A single valine on one helix of the toxin Doc stands out in this binding site: it is a small hydrophobic residue set among arginines, a lysine and a threonine. Here a 64-residue minibinder is fitted to that surface through successive replacements. All structures and binding effects come from computation, not from measurement.

Target sequence: MRWIEINTVKEIHRRVIKVTGGIDAIRDESLLESAVLVPLATFGGRDLYPDLLTKVAVLLERLTNNHPFVDGNKRTAFVAAATVLKDNGLDLRASQQEVVEFMLAVAEGRLEFKNIKGWIEAHI

Starting binder: MMDEFKEVLKEFKESVTEPLSVEDFRDAFAFSSFDFLYDPRDELTDEVLDKMNELFEELLKESQ

Co-folded model of the target and the binder:
Amino acid sequence: MRWIEINTVKEIHRRVIKVTGGIDAIRDESLLESAVLVPLATFGGRDLYPDLLTKVAVLLERLTNNHPFVDGNKRTAFVAAATVLKDNGLDLRASQQEVVEFMLAVAEGRLEFKNIKGWIEAHI
Amino acid sequence: MMDEFKEVLKEFKESVTEPLSVEDFRDAFAFSSFDFLYDPRDELTDEVLDKMNELFEELLKESQ
Repeated sequence: MRWIEINTVKEIHRRVIKVTGGIDAIRDESLLESAVLVPLATFGGRDLYPDLLTKVAVLLERLTNNHPFVDGNKRTAFVAAATVLKDNGLDLRASQQEVVEFMLAVAEGRLEFKNIKGWIEAHI
Repeated sequence: MMDEFKEVLKEFKESVTEPLSVEDFRDAFAFSSFDFLYDPRDELTDEVLDKMNELFEELLKESQ
């Protein structure tokens, strides 16, 4: 399993903001680090989130909702999640409208990580 | 690279059937172009990103 580095998420954010607009600034460095590292957490020597898609769902949810960046949290979260999936040989396939509706639901707190995982499963 | 980006912009413009707020427009484009925004094999300079932003901002203004 390949995972994403914190610096890669920062570069994704920089590119997203540079192209699509917004403030290029980190609001909380610790929340950024946590969002990237918590999916890899172990408890009692076991992965807290054992499979790739569960890990990606947690990453997406935390980047979206913990607001580590000033702007572009949703954009960065989706691109980072898609990047991790692609690095592991999985391609997300969804219409622009499906993604917008999904990411709004995530950002509004209407989806738990299990629901996010289910959406990803249905679109790879 | 810029030719491919222009095609992505054109396809996105055709996919938007109703007006979007500025924030939603920025989000929707990023969601539809995620492969383009990060690929470790891409050599995207700030100059290229600035040109992409110019084209995107023109499209955003036209949509308002």

The valine is the target's V19, met by binder residues including F5, M52 and N53. The binder's second helix crosses a hydrophobic patch around the target's F78 and V100, and its aspartates pair with basic target residues. Each mutant is compared with the parent sequence, meaning the best design so far.

## Mutant 1: A28K + F56L

Following A28K + F56L, the complex is predicted to be far less stable. In the parent, binder A28 rests against target Q96, and binder F56 against target T20. The mutant has no reliable binding pose, so either a crowding lysine or the missing ring could be responsible.

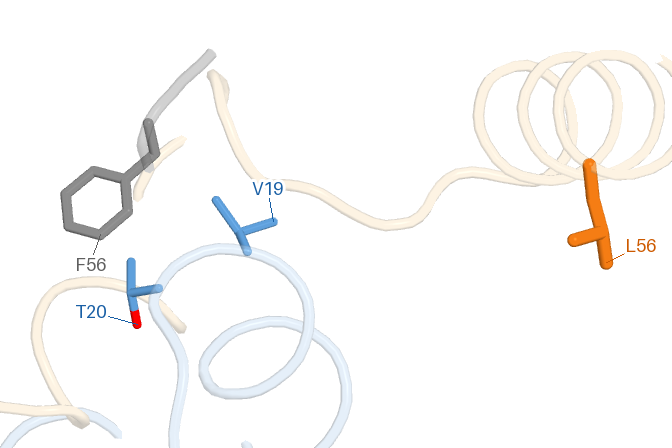
F56L near target V19 and T20, overlaid on the parent's pose, with the old side chain gray, the new one orange and target residues blue. These views use one predicted model apiece and draw its polar contacts as dashes; a bond that most other predictions lack is treated as absent in the text.

## Mutant 2: F5Y + D27S

In the F5Y + D27S mutant, modelled binding is much weaker than in the parent. Binder F5 originally touches target V19, while binder D27 forms salt bridges with target K74 and R75. Serine cannot supply that charge, but with two replacements and no dependable pose, the cause remains open.

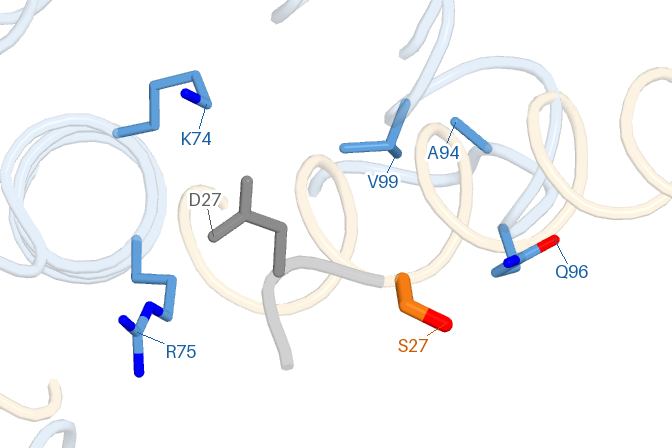
D27S overlaid on the parent's pose, near target K74, R75 and Q96.

## Mutant 3: D35L + L44Y + F56L

D35L + L44Y + F56L pushes predicted binding sharply downward. Binder Y44 and L56 keep their predecessors' contacts with target R15 and T20. However, leucine at 35 gives up the salt bridge to target K86, and binder N53 loses its hydrogen bond to the backbone of target K18. These polar losses plausibly contribute, although neither is tested alone.

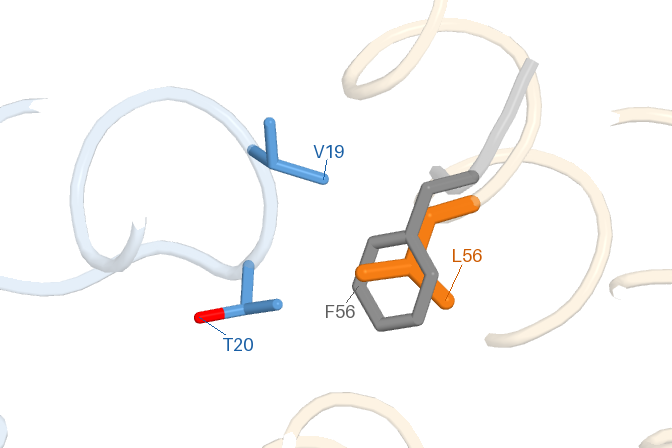
F56L beside target V19 and T20.

## Mutant 4: F5Y

Against the parent sequence, F5Y loses heavily on predicted binding. The phenylalanine in the binder's first helix lies against target V19, and with tyrosine no convincing pose is found. The added hydroxyl may be hard to accommodate in a nonpolar setting. This replacement could account for mutant 2 by itself, leaving the effect of D27S unknown.

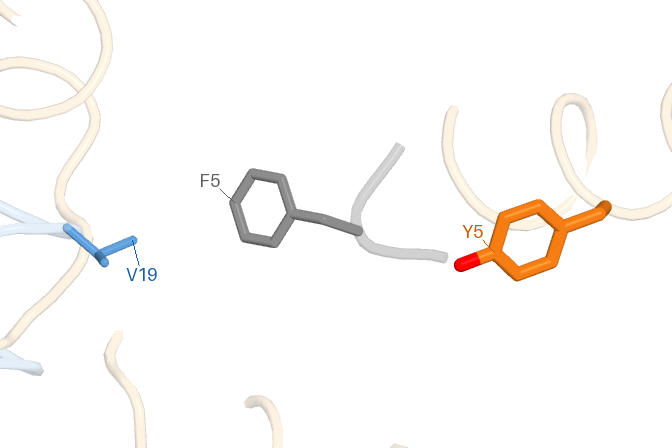
F5Y overlaid on the parent's pose, near target V19.

## Mutant 5: D24L

For D24L, computed binding is up. The aspartate in the binder's second helix makes no lasting contact with the target, whereas leucine reaches target V100 and L104. Replacing a charge with a hydrocarbon beside these hydrophobic residues probably buries more nonpolar surface, outweighing the loosened contact between binder S32 and target Q96. This mutant becomes the parent sequence.

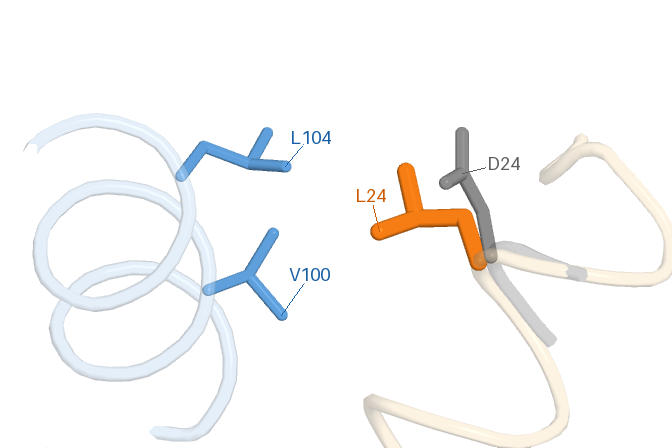
D24L beside target V100 and L104.

## Mutant 6: F29Y + L37M

Following F29Y + L37M, the modelled complex is less stable. Binder Y29 keeps target T20 and adds V19. Binder M37 keeps target V16 and V19, adding V79 and a backbone hydrogen bond to R15. Yet contacts fade elsewhere, including binder F5 with target V19 and binder F34 with target V79. The new side chains may displace their neighbors instead of filling empty space.

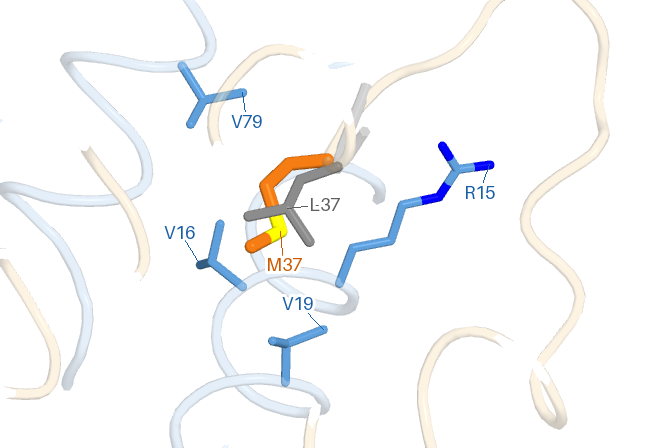
L37M among target R15, V16, V19 and V79.

## Mutant 7: M52L

In the M52L mutant, predicted binding is far weaker than in the parent. Methionine in the binder's third helix presses against target V19; with leucine, the model cannot place the binder confidently. Both residues are hydrophobic, so the likely difference is shape: leucine is branched and lacks methionine's flexible reach.

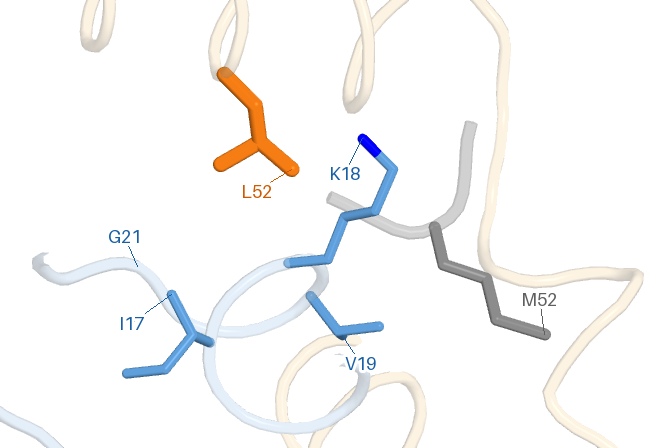
M52L overlaid on the parent's pose, near target K18 and V19.

## Mutant 8: S32F + F34H

S32F + F34H moves predicted binding upward. Binder S32 only grazes target Q96, whereas phenylalanine lies against it, and binder H34 retains the old ring's contacts with target F78, V79 and A82. Binder A28 leaves Q96, but binder S15 now touches it and makes a backbone hydrogen bond to target Q97. Better coverage of this region may explain the gain, though the two replacements cannot be separated. Both join D24L in the parent sequence.

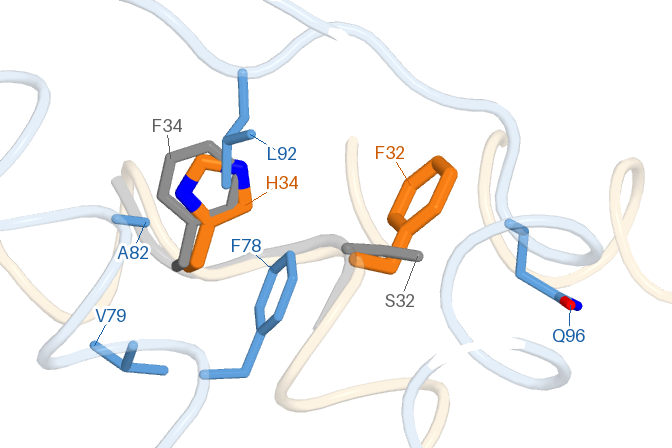
S32F and F34H with target F78, V79, A82 and Q96.

## Mutant 9: E18K + F31Y

Against the parent, E18K + F31Y is expected to bind much more poorly. The binder's E18 sits in a loop without a regular target partner, while its F31 nestles among target K74, R75, F78, V99, V100 and M103. No trustworthy pose emerges, so the charge reversal and the new hydroxyl are both suspects.

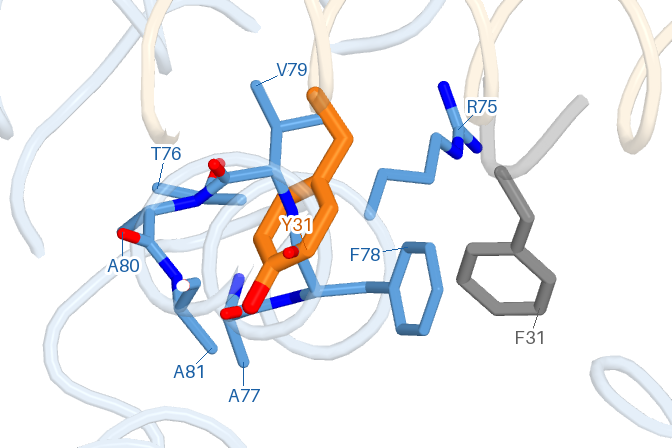
F31Y overlaid on the parent's pose, near target R75, F78 and V79.

## Mutant 10: E7Q + F31Y + M52L

For E7Q + F31Y + M52L, computed binding is far down, again without a settled pose. Binder E7 lies off the interface, F31 occupies the hydrophobic patch, and M52 meets target V19. Since M52L was damaging alone in an earlier parent, this result says little about its companions.

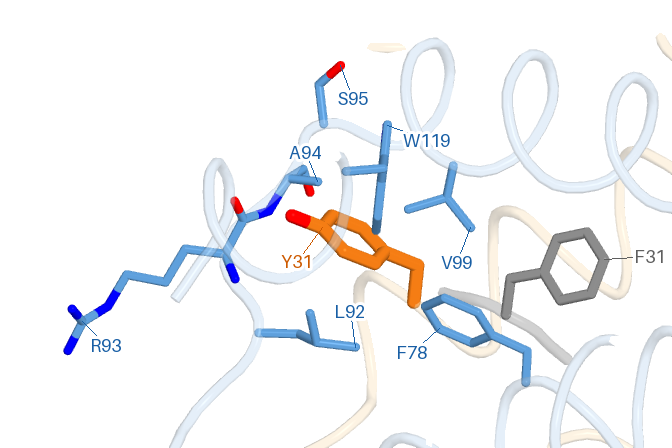
F31Y overlaid on the parent's pose, near target F78, L92 and V99.

## Mutant 11: F5H

Following F5H, the complex is predicted to be much less stable. The parent's ring contact with target V19 gives way to an uncertain pose. Histidine is smaller than phenylalanine and tyrosine is larger, but both add polarity. Binder position 5 therefore seems to need a nonpolar ring, whether for V19 or for the binder's own core.

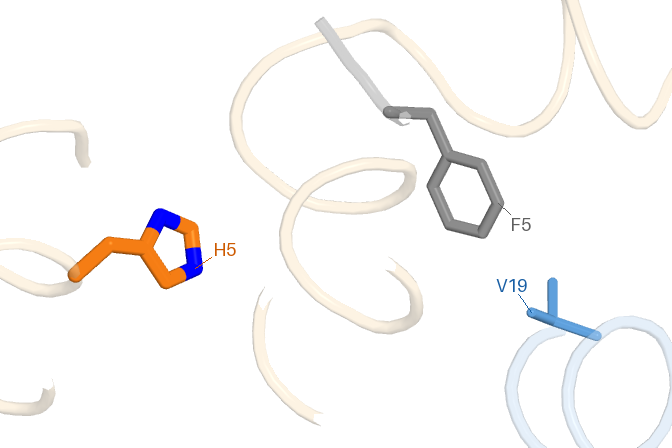
F5H overlaid on the parent's pose, near target V19.

## Mutant 12: E7Q

In the E7Q mutant, modelled binding is about as strong as in the parent. Neither glutamate nor glutamine at this binder position holds a target contact, so the charge appears dispensable. The parent sequence is retained.

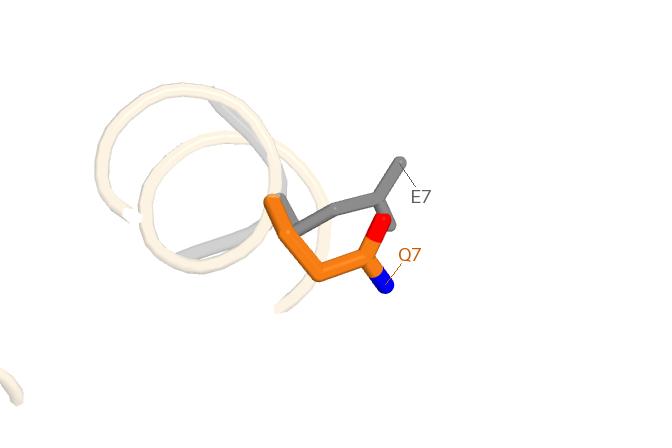
E7Q, with no target residue close enough to be drawn.

## Mutant 13: D39W + L44K + N53E

D39W + L44K + N53E drives predicted binding steeply downward. At target R15, binder W39 barely makes contact where aspartate had a backbone hydrogen bond, and K44 loses the leucine's packing, perhaps through charge repulsion. Binder E53 still touches target V19 but no longer hydrogen-bonds to the backbone of K18 and V19. Asparagine can donate to backbone carbonyls, which charged glutamate cannot. Any of these losses could matter.

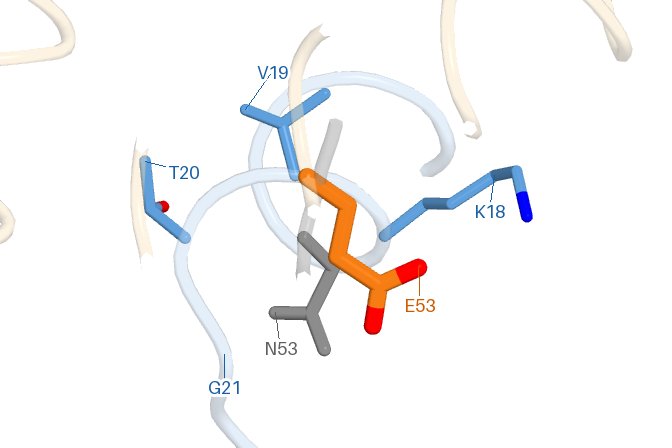
N53E beside target K18, V19, T20 and G21.

## Mutant 14: K51E + L55E

Against the parent, K51E + L55E likely loses on binding. Neither binder position engages the target before or after, so the contacts do not explain the result. Added negative charge or a lost leucine might unsettle the binder's third helix.

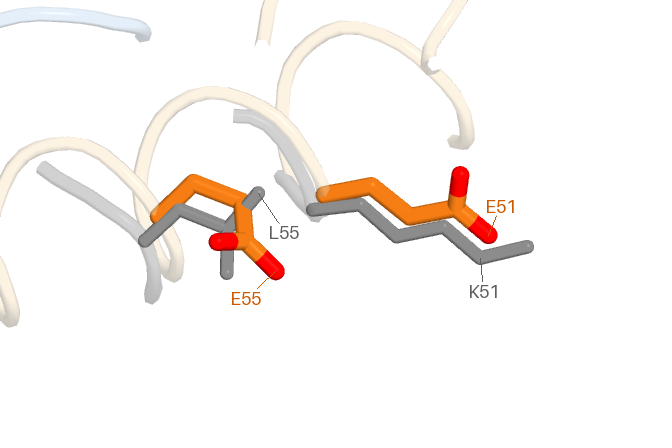
K51E and L55E, with no target residue close enough to be drawn.

## Mutant 15: F31Y

For F31Y, computed binding is essentially flat. Tyrosine keeps the phenylalanine's contacts with target K74, R75, F78, V99, V100 and M103, and binder A28 regains target Q96. This site evidently tolerates a hydroxyl, which shifts suspicion in mutant 9 toward E18K or the combination. The parent is unchanged.

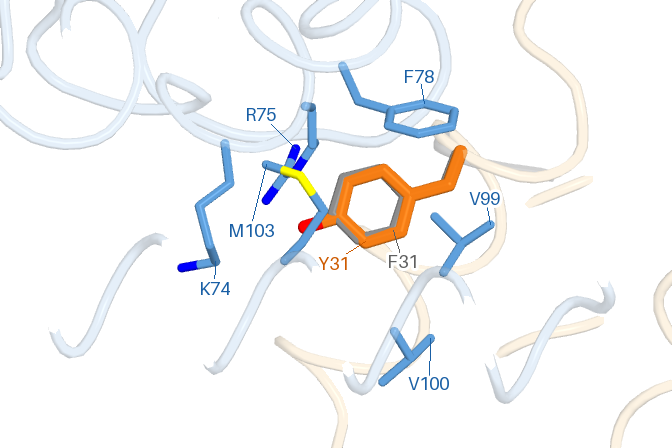
F31Y among target K74, R75, F78, V99, V100 and M103.

## Mutant 16: M52L

Following M52L in the current parent, the predicted complex is far less stable. As before, exchanging the methionine that touches target V19 leaves no credible pose. The gains in the binder's second helix do not compensate, and M52L suffices to account for mutant 10.

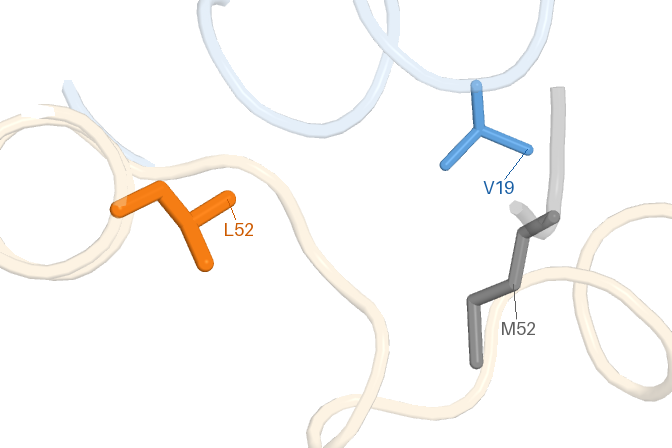
M52L overlaid on the parent's pose, near target V19.

## Mutant 17: F31Y + S33A + P40F

In the F31Y + S33A + P40F mutant, predicted binding is stronger than in the parent. Binder Y31 preserves the ring's contacts, while positions 33 and 40 remain off the interface. Binder R41 gains a backbone hydrogen bond to target R15, although binder H34 leaves target V79, and binder L37 and L49 leave target V19.

Since F31Y alone is neutral, the gain presumably involves S33A, P40F or the combination. Alanine favors helices, and removing proline frees the backbone, so the effect may come through the binder's conformation. All three replacements are kept.

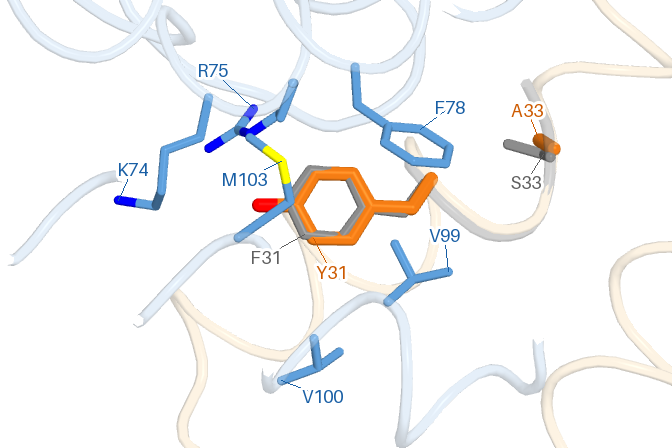
F31Y and S33A with target K74, R75, F78, V99, V100 and M103.

## The resulting design

The best design is mutant 17, which carries D24L + F31Y + S32F + S33A + F34H + P40F. It has a confidently modelled interface and is predicted to bind far better than the starting binder.

Final binder: MMDEFKEVLKEFKESVTEPLSVELFRDAFAYFAHDFLYDFRDELTDEVLDKMNELFEELLKESQ

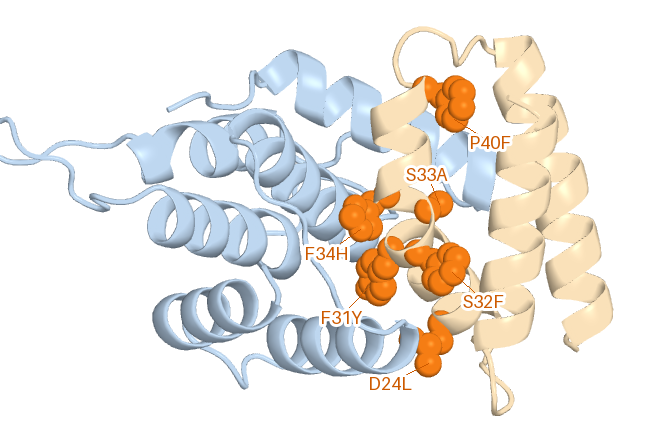
The final complex, with the target pale blue, the binder pale orange and side chains that differ from the start shown as orange spheres.

## What the predictions favor

Around target V19, the predictions favor closely fitted hydrophobic side chains: phenylalanine at binder position 5 and methionine at 52. On the patch formed by target F78, V99, V100, M103 and L104, they favor leucine at binder position 24 and either phenylalanine or tyrosine at 31. Phenylalanine at 32, covering target Q96, and histidine at 34, against target F78 and A82, are favored as a pair.

The final model also pairs binder E23 and D27 with target R75, D27 with K74, D35 with K86, D46 with R14 and D50 with K18. Binder N53 hydrogen-bonds to the target backbone beside V19. These polar contacts look worth keeping, although none is tested in isolation.

The clearest things to avoid are polar rings at binder position 5 and leucine at 52. Mutants that strip polar contacts, or place new charges at binder positions 18 or 51 and 55, also fare poorly in the predictions, though always with more than one replacement present.